# Single-residue changes in a nanobody against the protease Prp

The target was the ribosomal processing cysteine protease Prp from Acidaminococcaceae.

Target sequence: MITIDLYRNHKGEITGFRSQGHAGDAPAGESVICAWVSAATQMALVGLEQQLKYPVDYQVDQDKGVLQVTLQRTPDIKTQTLLGSMETVLYQLAEQCPQDVRIREHGGEMNV

Starting nanobody, numbered sequentially rather than by an antibody scheme: EVQLVESGGGLVQAGGSLRLSCVASGIDANLDKVAWYRQPPGNERDWVATIFGKYINDADSVKGRFTVSRDNAKNTLYLQMNSLEPEDTATYYCWDRGEYIWGQGTLVTVSS

All structures and outcomes below were predicted by computation, and none was tested experimentally.

## W95->D

The first variant carried W95->D in CDR3, and the prediction was reduced binding relative to the starting design, which served as the initial reference. Binder W95 had rested against target R8, on a strand, and G12, in a loop. With aspartate, the binder could not be placed reliably on the target. A carboxylate can pair with arginine, but that possibility apparently did not make up for the broad surface of the indole. W95 was retained.

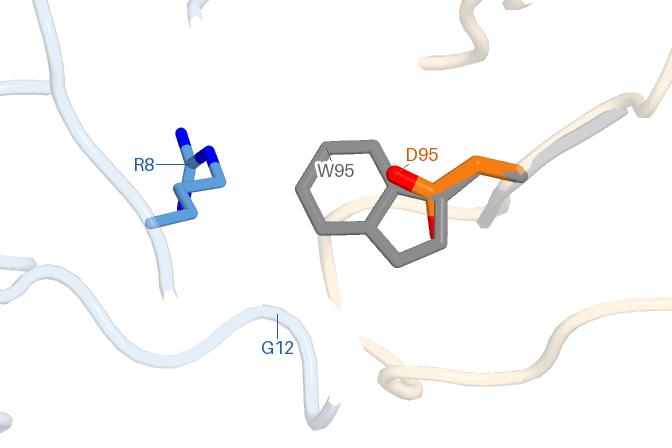
W95->D laid onto the reference pose near target R8 and G12, with the old side chain in gray, the new one in orange and target residues in blue. In every panel, a dashed line is a polar contact in that particular model; some don't hold up in repeat predictions, and the text doesn't count them.

## F52->Y

With F52->Y installed in CDR2, the nanobody was predicted to be a superior binder. F52 had lain against T88 and Y91 on the target helix, whereas Y52 contacted only Y91. Tyrosine keeps the aromatic ring and adds a hydroxyl, which may suit a partly polar surface, but the contacts did not explain the gain. This variant became the reference.

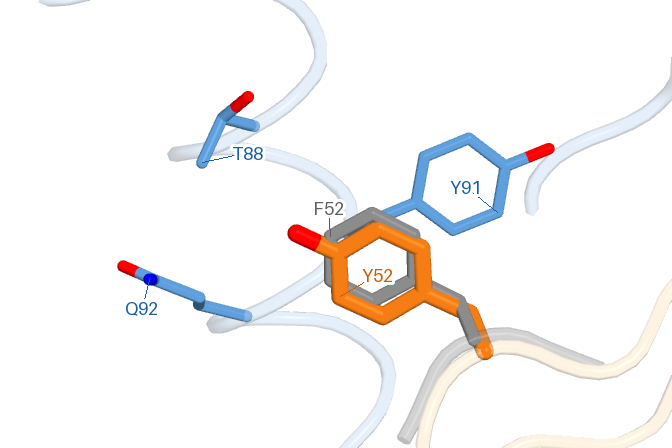
F52->Y beside target T88, Y91 and Q92.

## N57->E

On changing N57->E in CDR2, predicted binding went up. N57 had formed a hydrogen bond to the backbone of target I103. E57 instead lay along R102, on the same target strand, and formed a salt bridge with it. In the binder framework, D60 also gained a salt bridge to R102, while K63 brought a positive charge close to that arginine. The new charge pairing probably outweighed this repulsion and the lost hydrogen bond. E57 was carried forward with Y52.

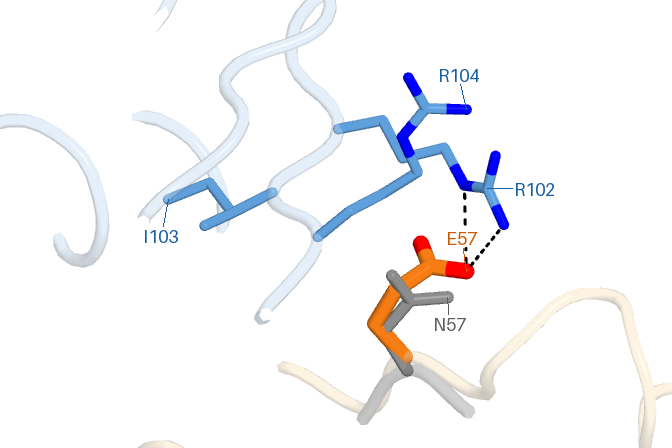
N57->E beside target R102, I103 and R104.

## Y55->H

With Y55->H in place, the binder was predicted to underperform the reference by a wide margin. Y55, in CDR2, had packed against target Y91, A94 and E95 and hydrogen-bonded to the I103 backbone, while H55 touched only P98. Binder Y52 picked up contacts with target A94 and E95, but binder K54 lost its hold on E95 and D60 its salt bridge to target R102. Histidine was probably too short to span helix and strand as tyrosine had. The change was discarded.

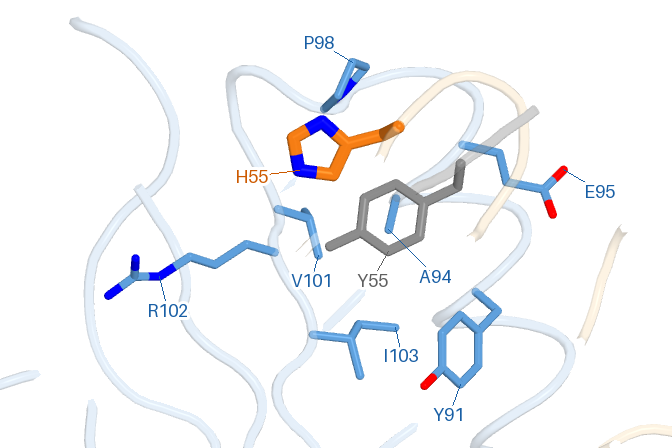
Y55->H among target residues including Y91, A94, E95, P98 and I103.

## Y52->I

The Y52->I variant's computed binding fell below that of the reference. Isoleucine at this CDR2 position still contacted target Y91, as tyrosine had, so the contacts alone did not account for the decline. A branched aliphatic side chain may have fitted the helix surface less well than a flat ring with a polar tip. Y52 was kept.

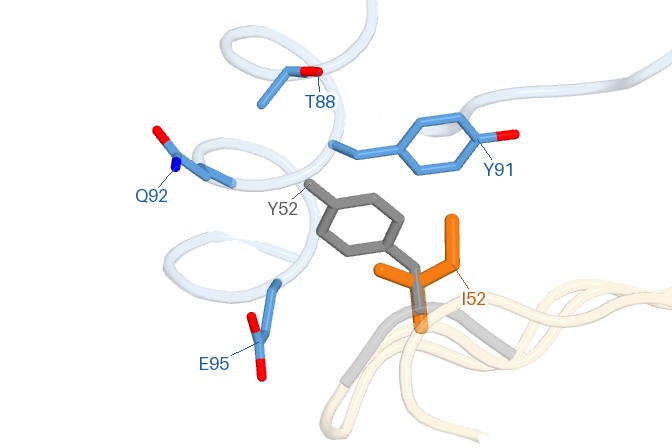
Y52->I near target T88, Y91, Q92 and E95.

## T50->S

For T50->S in CDR2, the prediction was greatly reduced binding. T50 had sat against target Y91, whereas S50 made no persistent contact with the target. Serine retains the hydroxyl of threonine but lacks its methyl group, suggesting that this small nonpolar group supplied important packing against the aromatic ring. The reference was unchanged.

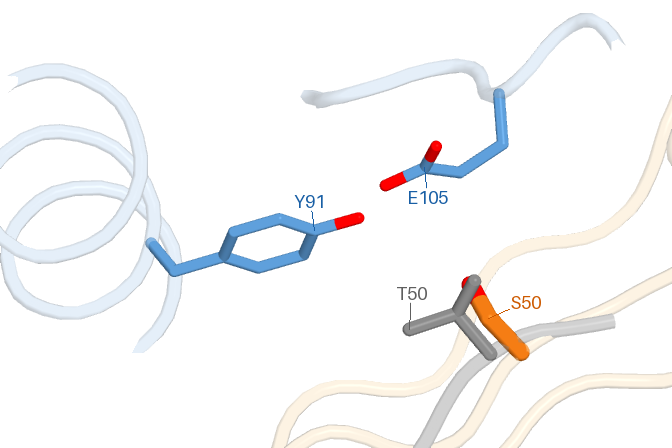
T50->S with target Y91 and E105.

## T50->E

With T50->E installed, the nanobody was expected to be a far inferior binder. Where threonine had contacted target Y91, glutamate left the complex without a dependable predicted arrangement. A longer, charged side chain was probably costly to bury beside that ring, and the nearby target E105 may have repelled it. T50 was retained.

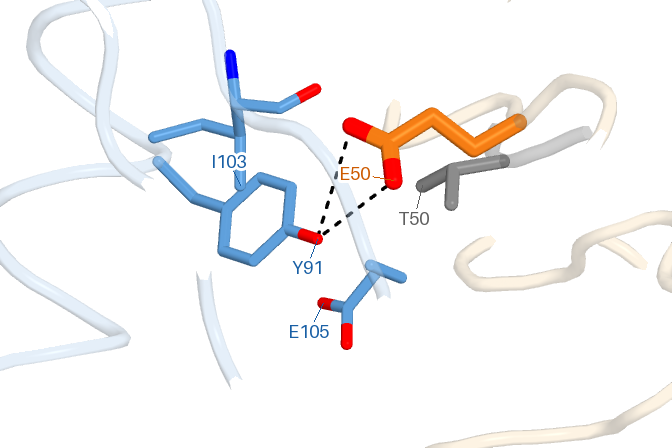
T50->E with target Y91, I103 and E105.

## W95->Y

After W95->Y in CDR3, modelled binding went down. Tryptophan had covered target R8 and G12, but tyrosine only grazed G12 and no longer lay against R8. Aromatic character alone therefore seemed insufficient, and the larger indole was probably needed to reach across the arginine and the adjacent glycine-containing loop. The change was not adopted.

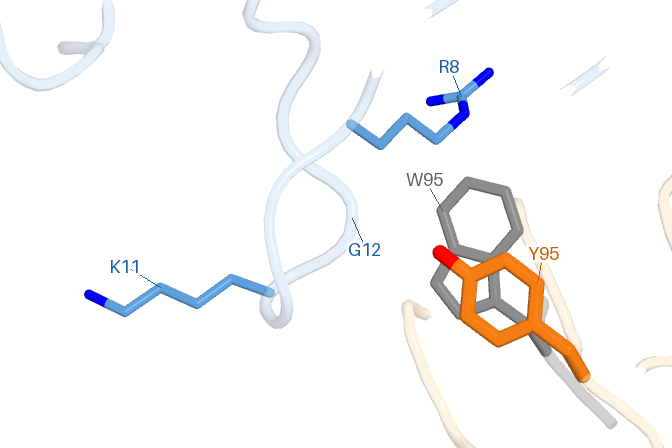
W95->Y near target R8, K11 and G12.

## K33->W

With K33->W in place in CDR1, the binder was predicted to outperform the reference. K33 had made no lasting target contact, whereas W33 packed against E87, T88 and Y91 on the target helix. Binder Y52 also gained contacts with target Q92 and E95, and Y55 with target P98. Binder R97 stopped packing against E87 and Y91 but kept its salt bridge to E87. The rigid indole probably covered helix surface that the flexible lysine had left unused. W33 joined Y52 and E57 in the reference.

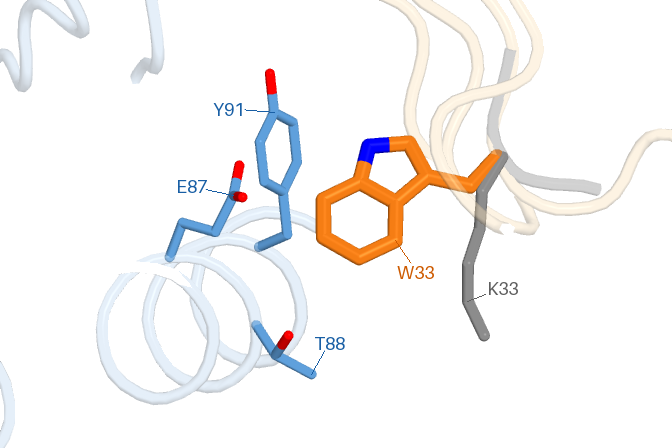
K33->W beside target E87, T88 and Y91.

## K54->H

The K54->H variant's predicted binding fell far short of the reference. K54, in CDR2, had rested against target E95 and made a backbone hydrogen bond with it. H54 held no consistent contact, and the binder shifted on the target, losing the contact of Y55 with target P98 and the salt bridge from D60 to target R102. A flexible, positive side chain may have helped seat the loop beside the acidic E95 in a way that a mostly neutral ring could not. K54 was kept.

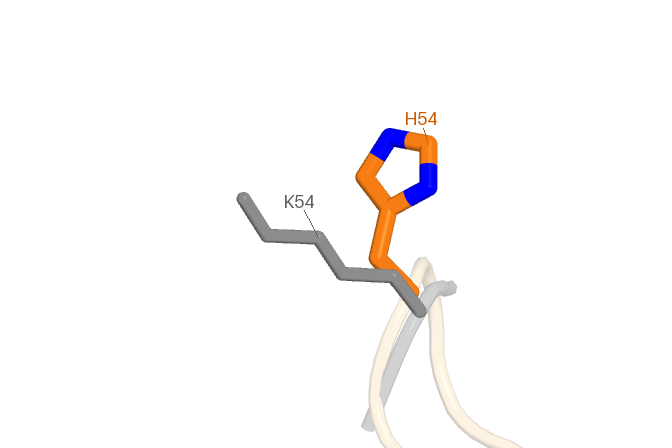
K54->H, with the reference binder laid onto the variant's pose.

## K54->E

The change K54->E was predicted to reduce binding sharply. No trustworthy placement of the binder emerged, so the fate of the packing and backbone hydrogen bond with target E95 could not be followed. The charge reversal would have put one carboxylate near another, making repulsion a plausible cause. Together with the histidine result, this suggested a preference for positive charge here. The reference stood.

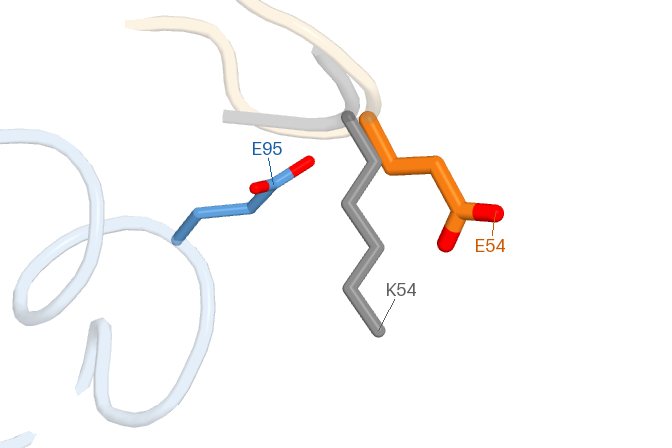
K54->E laid onto the reference pose beside target E95.

## Y55->W

With Y55->W installed, the nanobody was modelled as a much poorer binder. In the reference, Y55 nestled among target Y91, A94, E95 and P98 and hydrogen-bonded to the I103 backbone. The tryptophan variant had no well-defined binding mode. Its bulkier ring may not have fitted between helix and strand, and its NH would probably have been poorly positioned to replace the tyrosine hydroxyl. Y55 was retained.

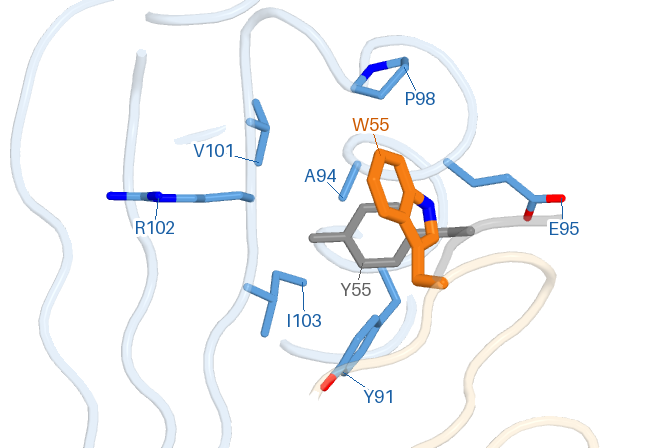
Y55->W among target residues including Y91, A94, E95, P98 and I103.

## R97->Q

On changing R97->Q in CDR3, predicted binding dropped steeply. R97 had formed a salt bridge with target E87 while lying near the like-charged target R8. With glutamine, the position of the binder became uncertain. A neutral side chain would remove the repulsion along with the salt bridge, so the result suggested that the attraction to E87 mattered considerably more. The change was discarded.

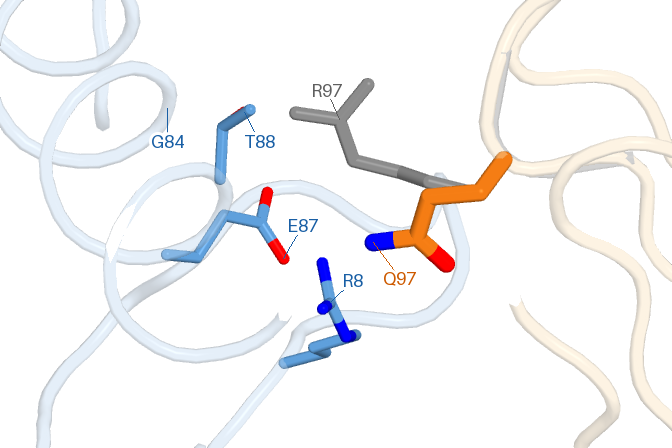
R97->Q laid onto the reference pose near target R8, G84, E87 and T88.

## W33->N

With W33->N in place, the binder greatly underperformed the reference in the prediction. W33 had spread across target E87, T88 and Y91, whereas N33 did not engage the target consistently. Binder R97 regained its contact with Y91, but this did not rescue the variant. A short polar amide probably offered too little surface to cover this stretch of helix. W33 remained in the reference.

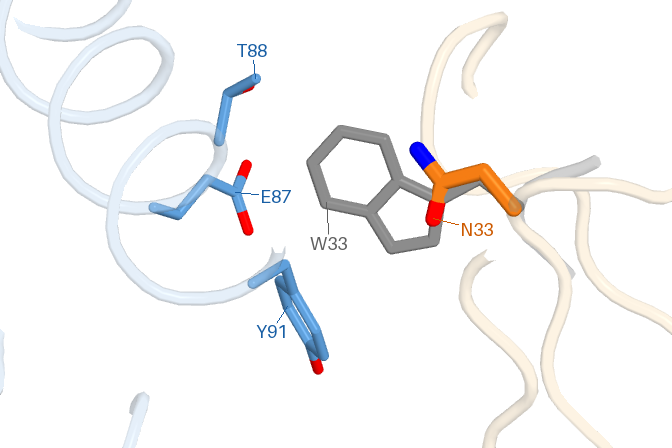
W33->N beside target E87, T88 and Y91.

## T50->L

The T50->L variant's modelled binding was weaker than that of the reference. Leucine preserved the contact that threonine had made with target Y91. However, binder Y55 lost its packing against Y91 and gained packing against target I103, and binder D58 acquired a backbone hydrogen bond with target R102. The nonpolar side chain appeared better tolerated than serine or glutamate had been in an earlier reference, but its extra bulk may have displaced Y55. T50 was kept.

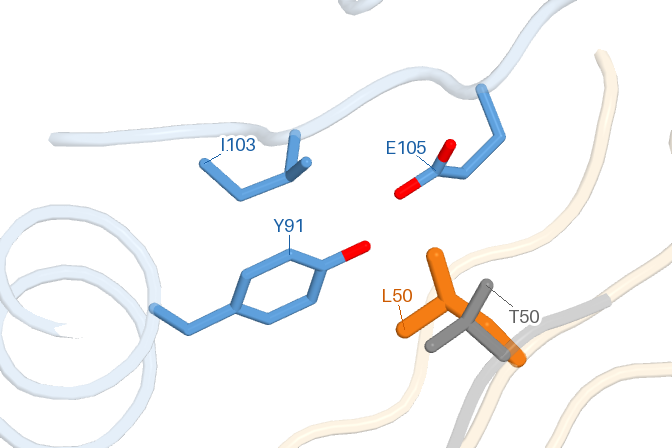
T50->L with target Y91, I103 and E105.

## T50->K

For T50->K, the prediction was a large loss of binding. Threonine had fitted against target Y91, but the lysine variant yielded no reliable complex. Lysine might in principle have paired with the nearby target E105. Since glutamate had also fared very poorly, the likelier reading was that this site had little tolerance for a long, charged side chain of either sign. The reference was unchanged.

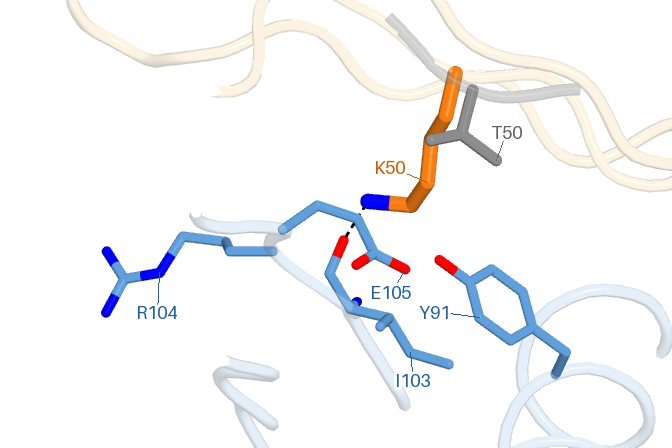
T50->K with target Y91, I103, R104 and E105.

## Y52->F

With Y52->F installed, restoring the starting residue, the nanobody was predicted to be a far inferior binder. Y52 had contacted target Y91, Q92 and E95, and without its hydroxyl the binder could not be positioned with confidence. Phenylalanine had been compatible with a defined interface in the starting design. The hydroxyl may therefore have mattered more once the side chain lay against the polar Q92 and E95, although no hydrogen bond from it was identified. Y52 was retained.

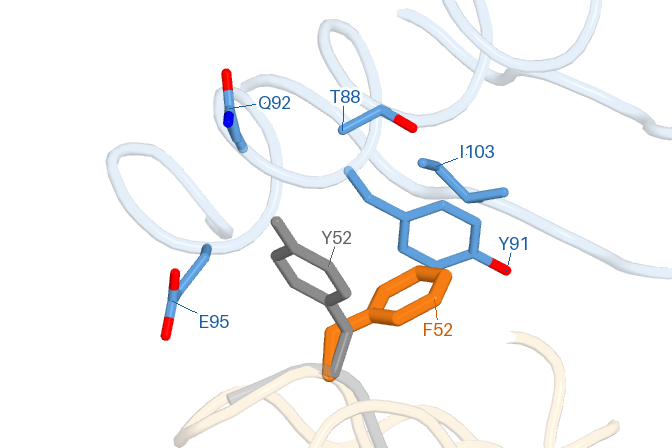
Y52->F laid onto the reference pose near target T88, Y91, Q92, E95 and I103.

## W33->L

After W33->L, computed binding went down. Leucine kept the contact with target Y91 but lost those that tryptophan had made with E87 and T88. Binder R97 now packed against target E87, hydrogen-bonded to T88 and no longer sat close to R8. The penalty was smaller than with asparagine, consistent with a medium-sized nonpolar side chain replacing part of the indole surface. The change was not adopted.

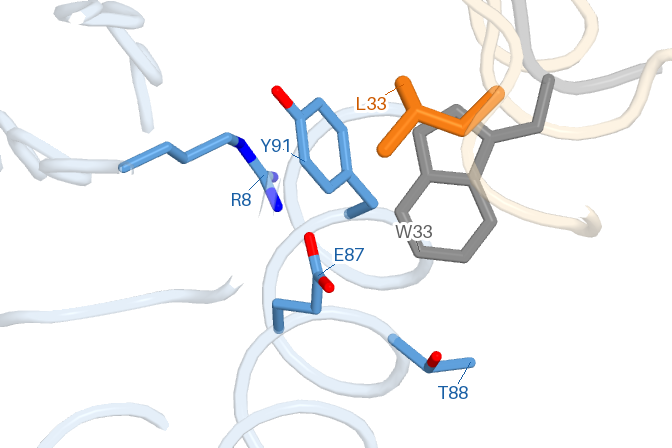
W33->L near target R8, E87, T88 and Y91.

## Y55->F

With Y55->F in place, the binder was predicted to fall far behind the reference. Phenylalanine retained the ring that had lain against target Y91, A94, E95 and P98, yet no convincing bound arrangement was found. Because only the hydroxyl was removed, loss of the hydrogen bond to the target I103 backbone was the likely cause. The histidine and tryptophan results also fitted a need for a donor at the reach of tyrosine. Y55 was kept.

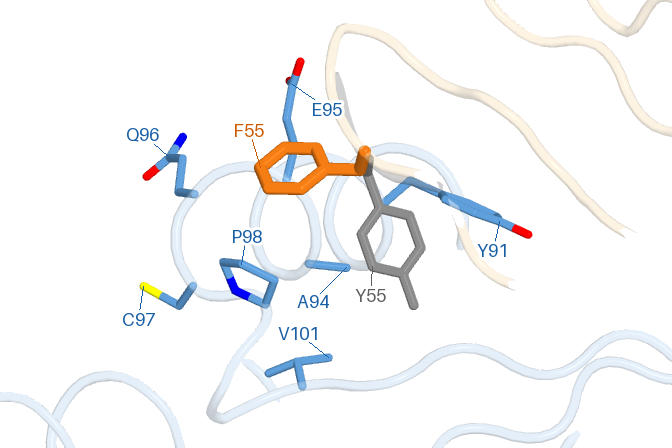
Y55->F laid onto the reference pose among target residues including Y91, A94, E95 and P98.

## K33->W, F52->Y and N57->E combined

The best design carried K33->W, F52->Y and N57->E. It was predicted to bind far better than the starting nanobody, and its interface was modelled with confidence.

Final sequence: EVQLVESGGGLVQAGGSLRLSCVASGIDANLDWVAWYRQPPGNERDWVATIYGKYIEDADSVKGRFTVSRDNAKNTLYLQMNSLEPEDTATYYCWDRGEYIWGQGTLVTVSS

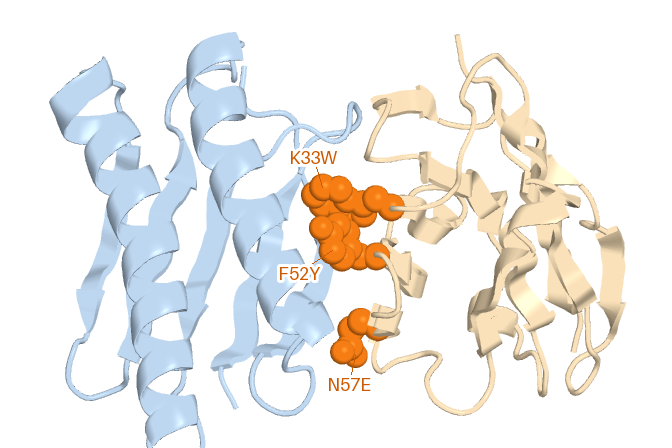
The whole final complex, with the target in pale blue, the binder in pale orange and the side chains from K33->W, F52->Y and N57->E as orange spheres.

## What the predictions favored for this target

The predictions favored a largely aromatic cluster around target Y91, formed by binder positions 33, 50, 52 and 55. Position 33 did best with tryptophan, whose broad face also covered target E87 and T88. Positions 52 and 55 each preferred tyrosine, with Y52 lying along the helix and Y55 linking it to the backbone of target I103. Position 50 preferred the compact, branched threonine over smaller, larger or charged alternatives.

Around this cluster, the predictions favored complementary charges: binder R97 opposite target E87, binder K54 beside target E95, and binder E57 and D60 paired with target R102. Binder W95 supplied a large ring against target R8 and G12. Framework W47 contacted target R104 and E105, although it was never varied.

The changes to avoid, according to the predictions, were removing the hydroxyl from binder Y52 or Y55, exchanging those tyrosines for other shapes, shrinking W33 or W95, placing a charge at position 50, and giving up the positive side chain at 54 or 97. Even conservative substitutions carried large predicted penalties when they removed a methyl or hydroxyl group from the cluster around target Y91.